Minibinder design against a bacterial MerR regulatory protein

A tryptophan, flanked by two phenylalanines on the helical surface of a bacterial MerR regulatory protein, marks this site. The starting binder has 66 residues in three helices. All structures and binding outcomes here are computed, not measured.

Target sequence: MFTVNQLGKKYQLSRSTLLYYDKIGLLKPSARSDSNYRLYSSKDVQRMEKIATYRDAGLSLESIADILDSNESKSATVLEERLINLNQEISQLRQQQQRVVEMLGHNSLIRTAKTMNKEQWVNILKASGMDEQAMHKWHIEFERDLPEVHSDFLESLGCTAEEITEIKAWSTKK

Starting binder: SAQERRDLEEVMRLFLEALKAVHRGDRAGAEEAMRQMQAVIDRTPDPEQAEFLAVRLQLVRFYLNQ

Co-folded model of the target and the binder:
Amino acid sequence: MFTVNQLGKKYQLSRSTLLYYDKIGLLKPSARSDSNYRLYSSKDVQRMEKIATYRDAGLSLESIADILDSNESKSATVLEERLINLNQEISQLRQQQQRVVEMLGHNSLIRTAKTMNKEQWVNILKASGMDEQAMHKWHIEFERDLPEVHSDFLESLGCTAEEITEIKAWSTKK
Amino acid sequence: SAQERRDLEEVMRLFLEALKAVHRGDRAGAEEAMRQMQAVIDRTPDPEQAEFLAVRLQLVRFYLNQ
Repeated sequence: MFTVNQLGKKYQLSRSTLLYYDKIGLLKPSARSDSNYRLYSSKDVQRMEKIATYRDAGLSLESIADILDSNESKSATVLEERLINLNQEISQLRQQQQRVVEMLGHNSLIRTAKTMNKEQWVNILKASGMDEQAMHKWHIEFERDLPEVHSDFLESLGCTAEEITEIKAWSTKK
Repeated sequence: SAQERRDLEEVMRLFLEALKAVHRGDRAGAEEAMRQMQAVIDRTPDPEQAEFLAVRLQLVRFYLNQ
């Protein structure tokens, strides 16, 4: 059996945090000592371990309670919602970064876009299994309609001037 | 995966459609395509793929604000 102090030391949580978990029903002690101290069983420690894991993923205490007290399909839904929220927060931070880059100068955005090299692009396409014919048609359409922007896109991928010339050449054949 | 392929193909289509909308002065069309690109980014579990897609969205936003 673990006391509040022993459990707090193990998970680096304050006494007040563990008392709050008891108050809201997230983690209740299995017993009380003769002196009325909270006592946590091995099952309570296993539940606390799961709480700590979900806390490390940034889930709210409410979401953690939902996962621990629900079926497997609810758990998947909660985690999928967390993923969506994380990606939205990252996108908001990227928008802030873009605004700062624009304040510094317009050419800074093109330099930022070059953070992904040609090798990463090719690996993403290969991993996706994207059809080579579809890629050629996409480049042909791009070159036909927006030739200068097509060059900027290829440069943003780190393509060499020779590679850009080759791609634009076969993209312009009828 | 098949879902990753469909998502990548969708964003590539949306990227080109957004740039064409910017070129013709159709701000509403560009912003709609950008919202759809964001939806794909939001559901992308692979961080490297999500970052790749987000950089493409930033390029559209750059051209839209010129």

Three-letter names, such as that tryptophan, Trp138, always denote target residues; binder residues are spelled out. Binder helix 1 lies along Trp138 and Phe142, helix 2 approaches Asn87 and Gln88, and helix 3 meets Trp121, Ile124 and Phe153. Each candidate is built from the best design so far and compared with it.

1. Relative to the start, arginine 5 to lysine, glutamine 49 to phenylalanine, phenylalanine 62 to aspartate and tyrosine 63 to arginine seem to favor complex formation in the model. Phenylalanine 49 adds nonpolar contact with Ile124, and arginine 63 turns a hydrogen bond to Asp152 into a salt bridge. These may outweigh the packing lost between position 5 and Met130, and between position 62 and His106 and Leu109. All four are carried forward.

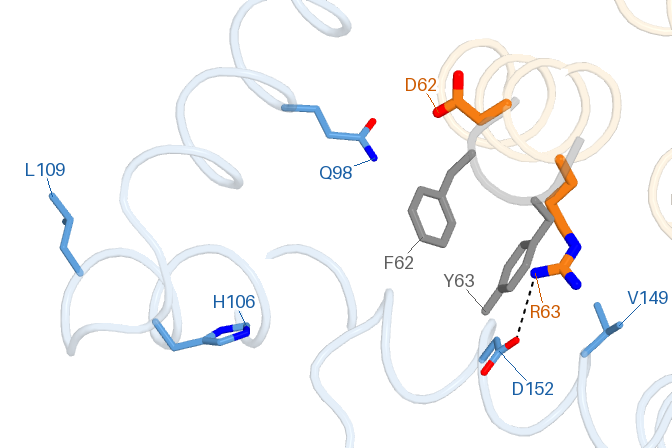
Tyrosine 63 to arginine and phenylalanine 62 to aspartate near Gln98, His106, Leu109, Val149 and Asp152, with old side chains gray, new ones orange and target residues blue. Only one of the repeated predictions is pictured each time, with dashes for its possible hydrogen bonds; the discussion ignores those that don't recur across predictions.

2. The predicted interface after arginine 56 to methionine is plausibly more stable. Both side chains rest against Trp121, but methionine probably suits this aromatic patch by being flexible without burying a charge. Nearby, valine 55 gains contact with Met116 and leucine 59 with Phe153. The substitution stays.

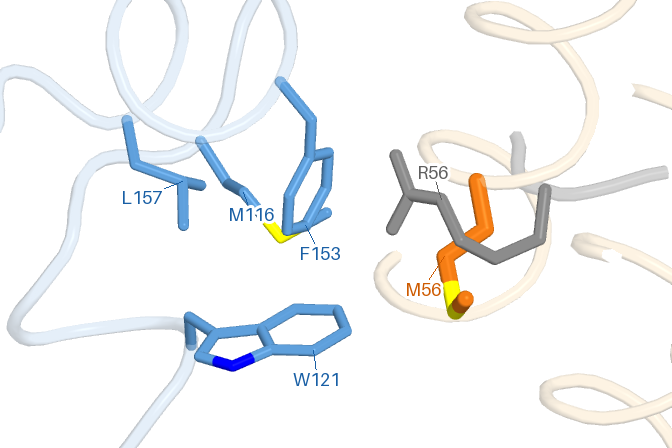
Arginine 56 to methionine beside Met116, Trp121, Phe153 and Leu157.

3. Leucine 8 to valine makes predicted binding about the same. The shorter side chain leaves Leu125 and Met130 for Ser128, while methionine 12 picks up Leu125, perhaps compensating. Leucine remains.

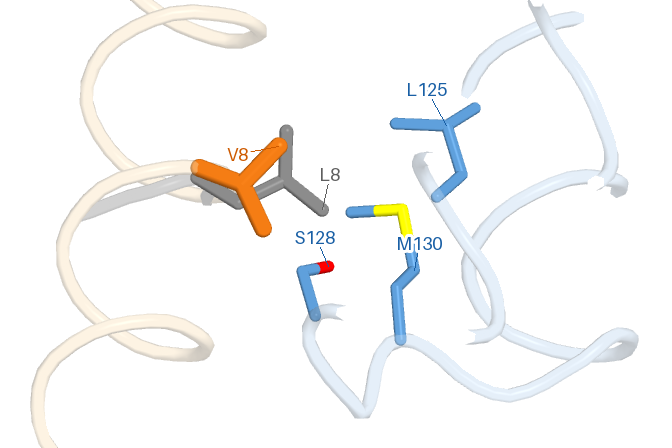
Leucine 8 to valine beside Leu125, Ser128 and Met130.

4. Relative to the best design so far, histidine 23 to lysine, isoleucine 41 to valine and leucine 53 to histidine are predicted to favor complex formation. Lysine 23, in helix 1, keeps the packing on Leu146 and also reaches the backbone of Asp145 with a hydrogen bond. Position 41 retains its backbone bond to Asn87, and position 53 has no lasting target contact either way. Lysine is thus the likeliest contributor, though it is not tested alone. All three are kept.

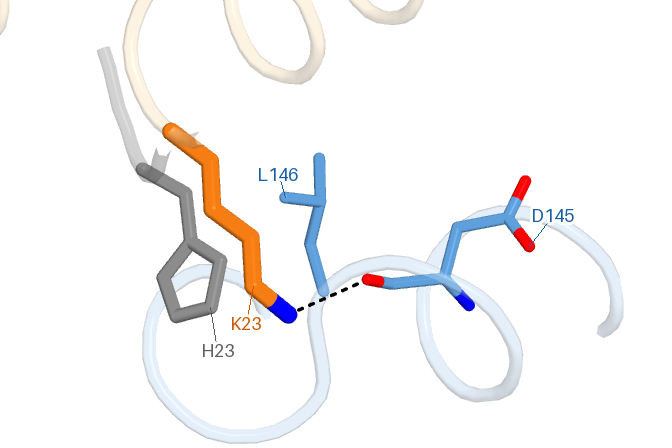
Histidine 23 to lysine beside Asp145 and Leu146.

5. The modelled interface after phenylalanine 49 to leucine, phenylalanine 52 to histidine and methionine 56 to histidine is plausibly as stable as before. Leucine 49 only grazes Ile124, and histidine 52 trades Trp121 for Leu125. Histidine 56, however, hydrogen-bonds to Trp121 and packs against Phe153, so losses and gains within helix 3 may cancel. None is adopted.

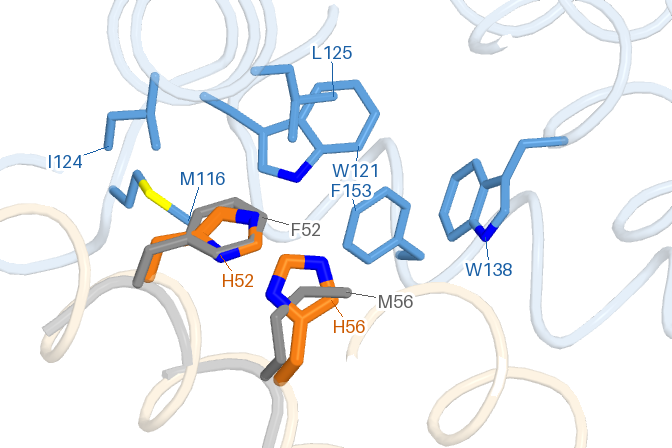
Phenylalanine 52 and methionine 56, each to histidine, among Met116, Trp121, Ile124, Leu125, Trp138 and Phe153.

6. Lysine 23 to alanine, valine 41 to leucine, glutamate 48 to valine and methionine 56 to tyrosine make predicted binding much weaker. Alanine cannot reach Asp145, and position 41 loses Asn87. Tyrosine 56 hydrogen-bonds to Trp121, but the binder shifts, and phenylalanine 15 leaves Phe142. The larger ring may fit poorly, although the substitutions cannot be separated. The candidate is dropped.

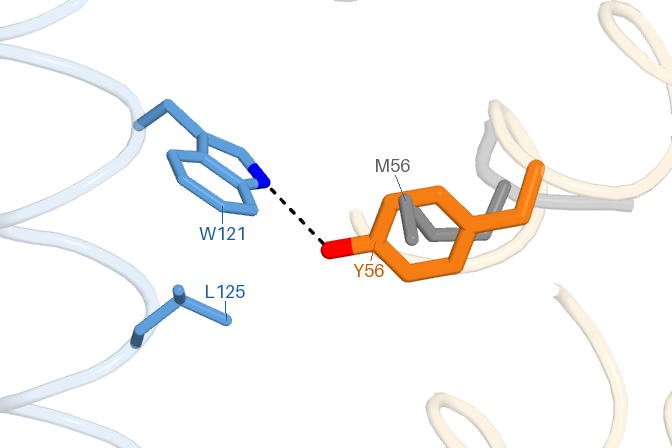
Methionine 56 to tyrosine near Trp121 and Leu125, with the old binder overlaid on the new pose.

7. Phenylalanine 15 to methionine, leucine 16 to glutamine and aspartate 42 to glutamate seem to strongly disfavor complex formation in the model. Methionine 15 holds Trp138 and Phe142 but misses Phe153. Glutamine 16 bonds to the Trp138 backbone yet loses Glu141, as does the salt bridge from lysine 20. Glutamate 42 gives up Ile84 and the hydrogen bond to Gln88. Poorer nonpolar coverage of the aromatic cluster is one likely cost. Nothing is kept.

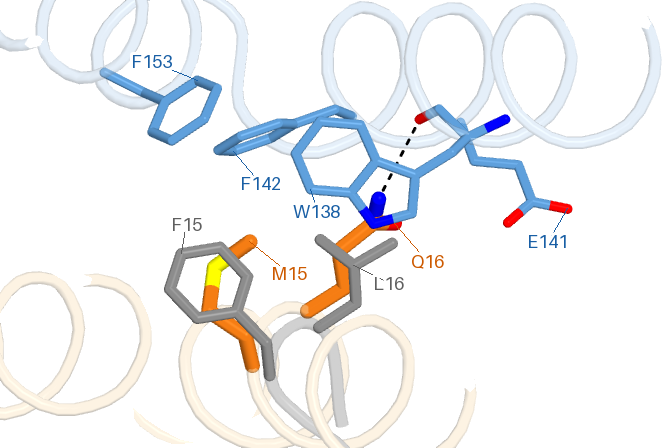
Leucine 16 to glutamine and phenylalanine 15 to methionine against Trp138, Glu141, Phe142 and Phe153.

8. The computed interface after arginine 63 to tyrosine is plausibly about as stable as before. This reversion keeps contact with Val149 and loses the Asp152 salt bridge, suggesting that the charge pair adds little here and may not explain the gain in candidate 1. Arginine stays.

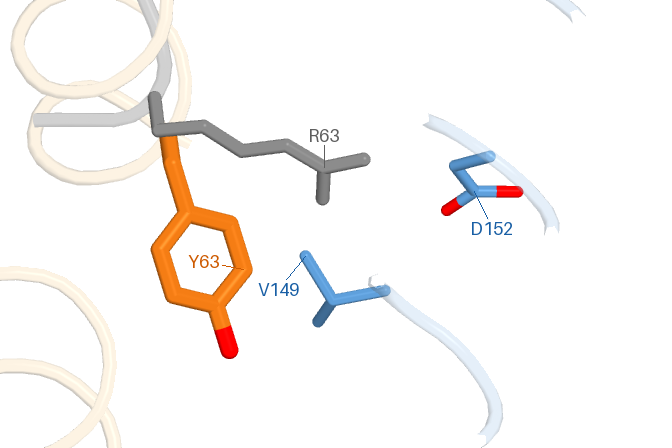
Arginine 63 to tyrosine beside Val149 and Asp152.

9. Phenylalanine 15 to histidine, lysine 23 to tyrosine, glutamate 48 to arginine and methionine 56 to glutamate make predicted binding far weaker. The binder moves. Histidine 15 retains only Phe153 of the aromatic cluster, and tyrosine 23 abandons Asp145 and Leu146 for Val149. Glutamate 56 brings a charge next to Trp121 and Leu125, where shedding its water is probably costly. The set is discarded.

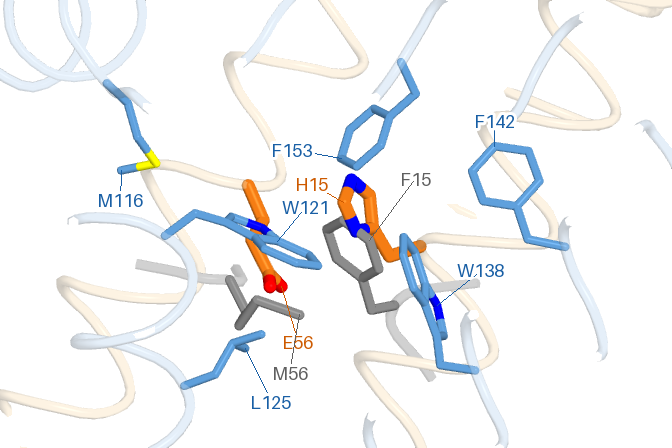
Phenylalanine 15 to histidine and methionine 56 to glutamate among Met116, Trp121, Leu125, Trp138, Phe142 and Phe153.

10. Relative to the best design so far, leucine 8 to isoleucine, leucine 16 to phenylalanine and alanine 50 to asparagine are predicted to disfavor complex formation sharply. Isoleucine 8 loses Met130, asparagine 50 gains a hydrogen bond to Arg94, and phenylalanine 16 touches the same residues as leucine. These contacts hardly explain so large a drop, though the lost backbone bond from methionine 12 to Trp138 could reflect crowding by the ring. None is retained.

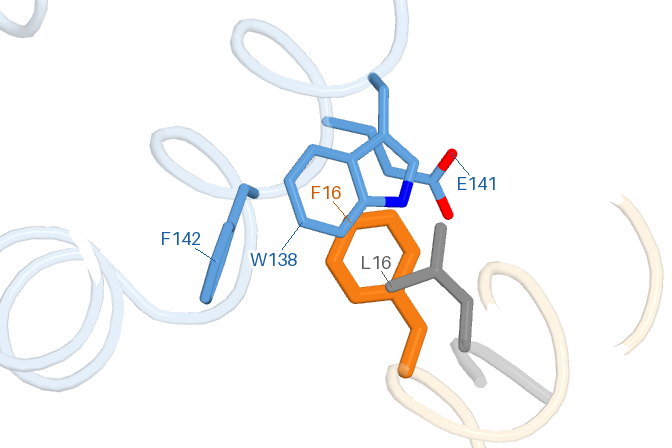
Leucine 16 to phenylalanine against Trp138, Glu141 and Phe142.

11. The predicted interface after glutamate 4 to valine, phenylalanine 49 to glutamine and aspartate 62 to glutamate is plausibly just as stable. Glutamine 49 only brushes Ile124 and Ser128, while valine 4 settles against Ser128. Glutamate 62 escapes a like-charge approach to Glu102 and pairs with Lys114. As in candidate 5, the ring at 49 appears dispensable when other contacts compensate. The best design so far stands.

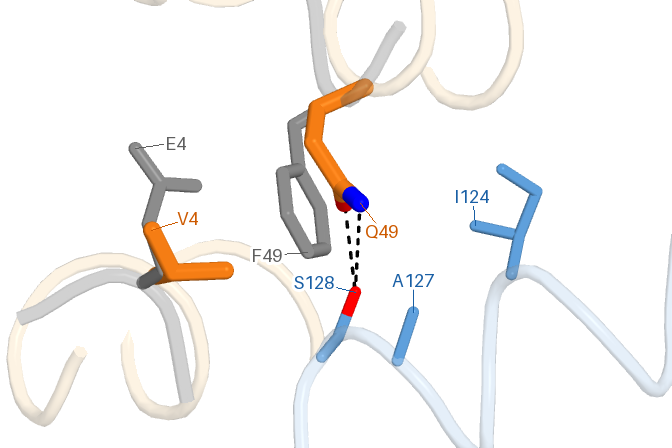
Phenylalanine 49 to glutamine and glutamate 4 to valine near Ile124, Ala127 and Ser128.

12. Leucine 16 to phenylalanine, glutamate 48 to tryptophan, phenylalanine 52 to tryptophan and arginine 63 to asparagine make predicted binding much weaker. Tryptophan 48 adds packing around Ile124, but tryptophan 52 exchanges Trp121 for Gln120, and asparagine 63 falls short of the target. The binder shifts, breaking the links from lysines 20 and 23 to Glu141 and Asp145. The added bulk probably prevents close seating. The candidate is set aside.

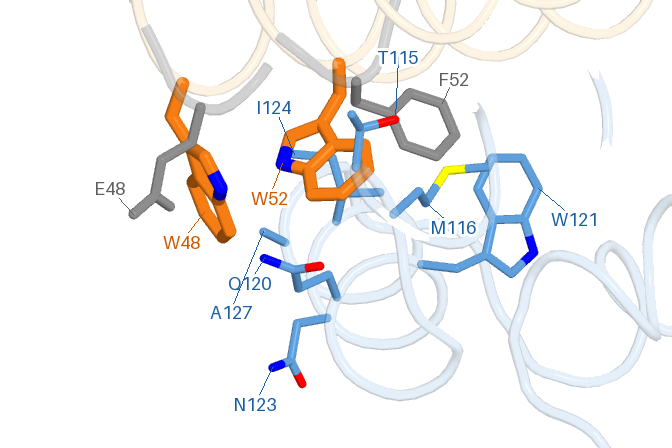
Phenylalanine 52 and glutamate 48, each to tryptophan, near Met116, Gln120, Trp121, Asn123, Ile124 and Ala127.

13. Lysine 5 to leucine, leucine 8 to proline and aspartate 62 to asparagine seem to disfavor complex formation in the model. Position 5 loses Gly129, position 8 loses Leu125, and position 62 loosens from Gln98. Since valine 8 also gives up Leu125 at no evident cost, proline's tendency to disrupt helices is a likelier concern than that lost packing. None is carried forward.

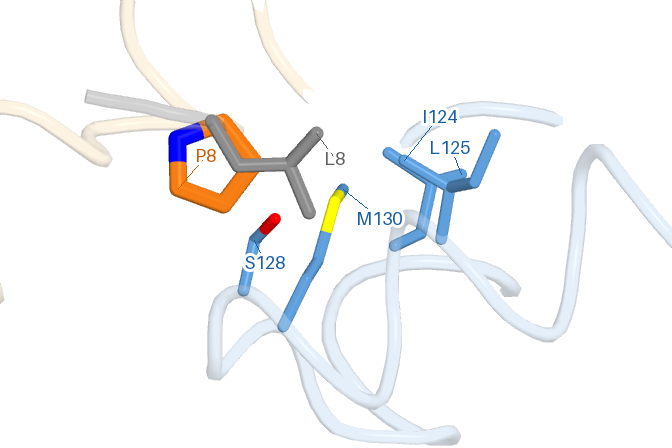
Leucine 8 to proline beside Ile124, Leu125, Ser128 and Met130.

14. The modelled interface after leucine 8 to valine, glutamate 9 to aspartate and leucine 59 to tyrosine is plausibly more stable. In helix 3, tyrosine 59 keeps the packing on Phe153, extends it to Val149, and hydrogen-bonds to Asp152 and the backbone of Val149 and Phe153. A ring with a polar tip suits this mixed surface. Valine 8 alone was neutral earlier and aspartate 9 loosens from Met130, so tyrosine is the probable, though not isolated, source of the gain. All three are adopted.

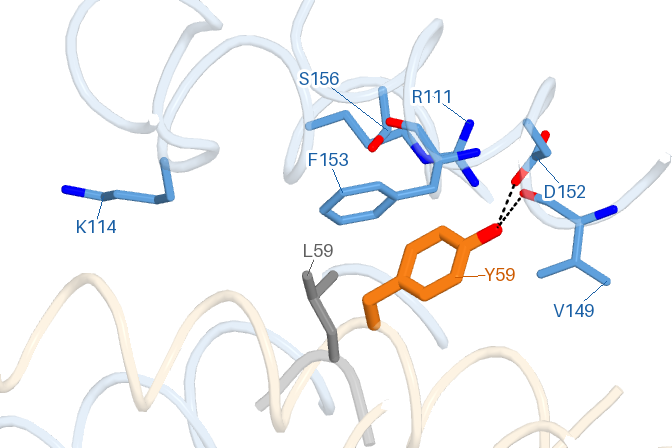
Leucine 59 to tyrosine among Arg111, Lys114, Val149, Asp152, Phe153 and Ser156.

15. Phenylalanine 15 to leucine, leucine 16 to histidine and aspartate 42 to isoleucine make predicted binding far weaker. Leucine 15 misses Phe142, histidine 16 leaves Trp138 and bonds to Asp145, and isoleucine 42 loses Gln88. Lysines 20 and 23 also lose their bonds to Glu141 and Asp145. Again, a new hydrogen bond seems a poor exchange for aromatic packing. The set is dropped.

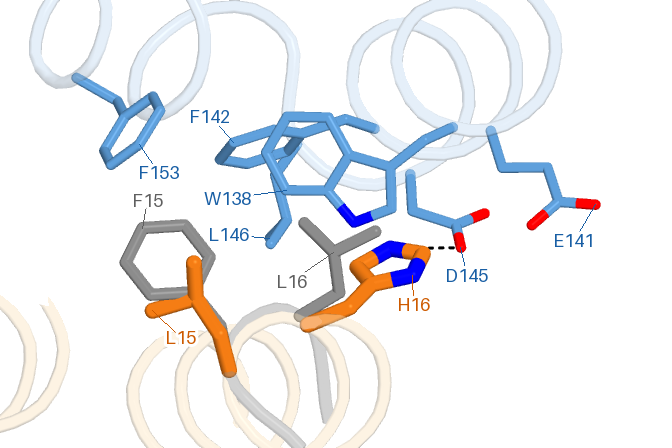
Leucine 16 to histidine and phenylalanine 15 to leucine near Trp138, Glu141, Phe142, Asp145 and Phe153, with the old binder overlaid on the new pose.

16. Relative to the best design so far, aspartate 42 to tyrosine, threonine 44 to aspartate, proline 45 to isoleucine and aspartate 46 to tyrosine are expected to disfavor complex formation. These positions, ending helix 2 and forming the next loop, all lose their hold around Leu83, Asn87 and Gln88, and the binder shifts. The original loop shape probably positions its backbone for bonding to Asn87. It is kept unchanged.

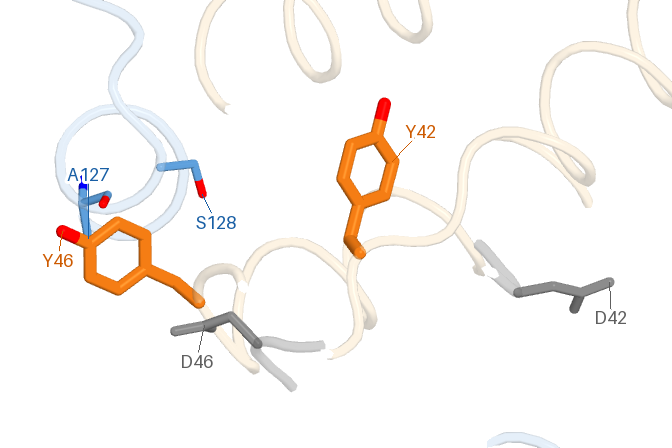
Aspartates 42 and 46, each to tyrosine, shown with Ala127 and Ser128, the old binder overlaid on the new pose.

17. The predicted interface after leucine 19 to methionine, threonine 44 to valine and phenylalanine 52 to tyrosine is plausibly much less stable. Methionine 19 loses Phe142 and Leu146, and valine 44 loses Asn87. Tyrosine 52 leaves Trp121 and Leu125 for Gln120, much as tryptophan did, hinting at little room beyond phenylalanine. None is retained.

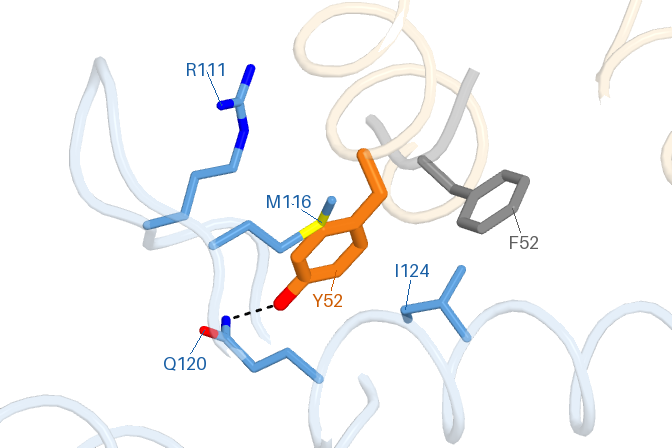
Phenylalanine 52 to tyrosine near Arg111, Met116, Gln120 and Ile124, with the old binder overlaid on the new pose.

The overall best is candidate 14, which accumulates the substitutions of candidates 1, 2 and 4. Its modelled interface is confident, and it is predicted to bind far better than the start.

Final binder: SAQEKRDVDEVMRLFLEALKAVKRGDRAGAEEAMRQMQAVVDRTPDPEFAEFHAVMLQYVRDRLNQ

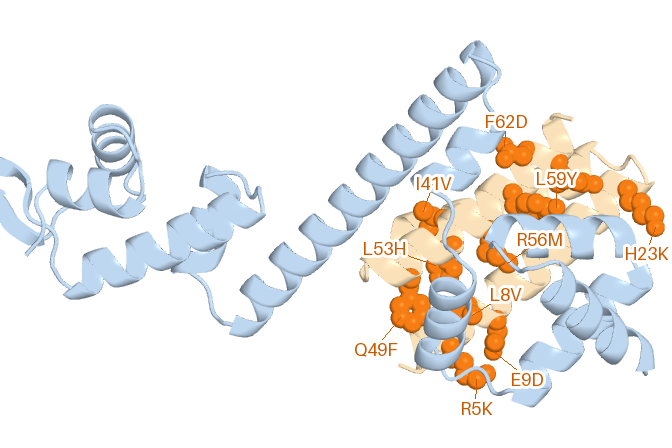
The final complex, with the target pale blue, the binder pale orange and side chains that differ from the start as orange spheres.

The predictions favor a closely fitted nonpolar core. In binder helix 1, methionine 12, phenylalanine 15 and leucines 16 and 19 cover the surface around Trp138, Phe142 and Phe153. In helix 3, phenylalanine 52 fits among Met116, Trp121 and Ile124, and methionine 56 is preferred to arginine beside Trp121; histidine at both is tolerated in one combination. At the polar rim, the models favor tyrosine 59 toward Asp152, lysines 20 and 23 toward Glu141 and Asp145, and an unaltered loop at 44 and 45 against Asn87. Positions 8, 49, 62 and 63 allow some variety.

The predictions argue against replacing residues 15 and 16, enlarging the ring at 52, putting a charge or a tyrosine at 56, and placing proline within helix 1. Most of these cautions come from combined substitutions, so the share of each remains uncertain.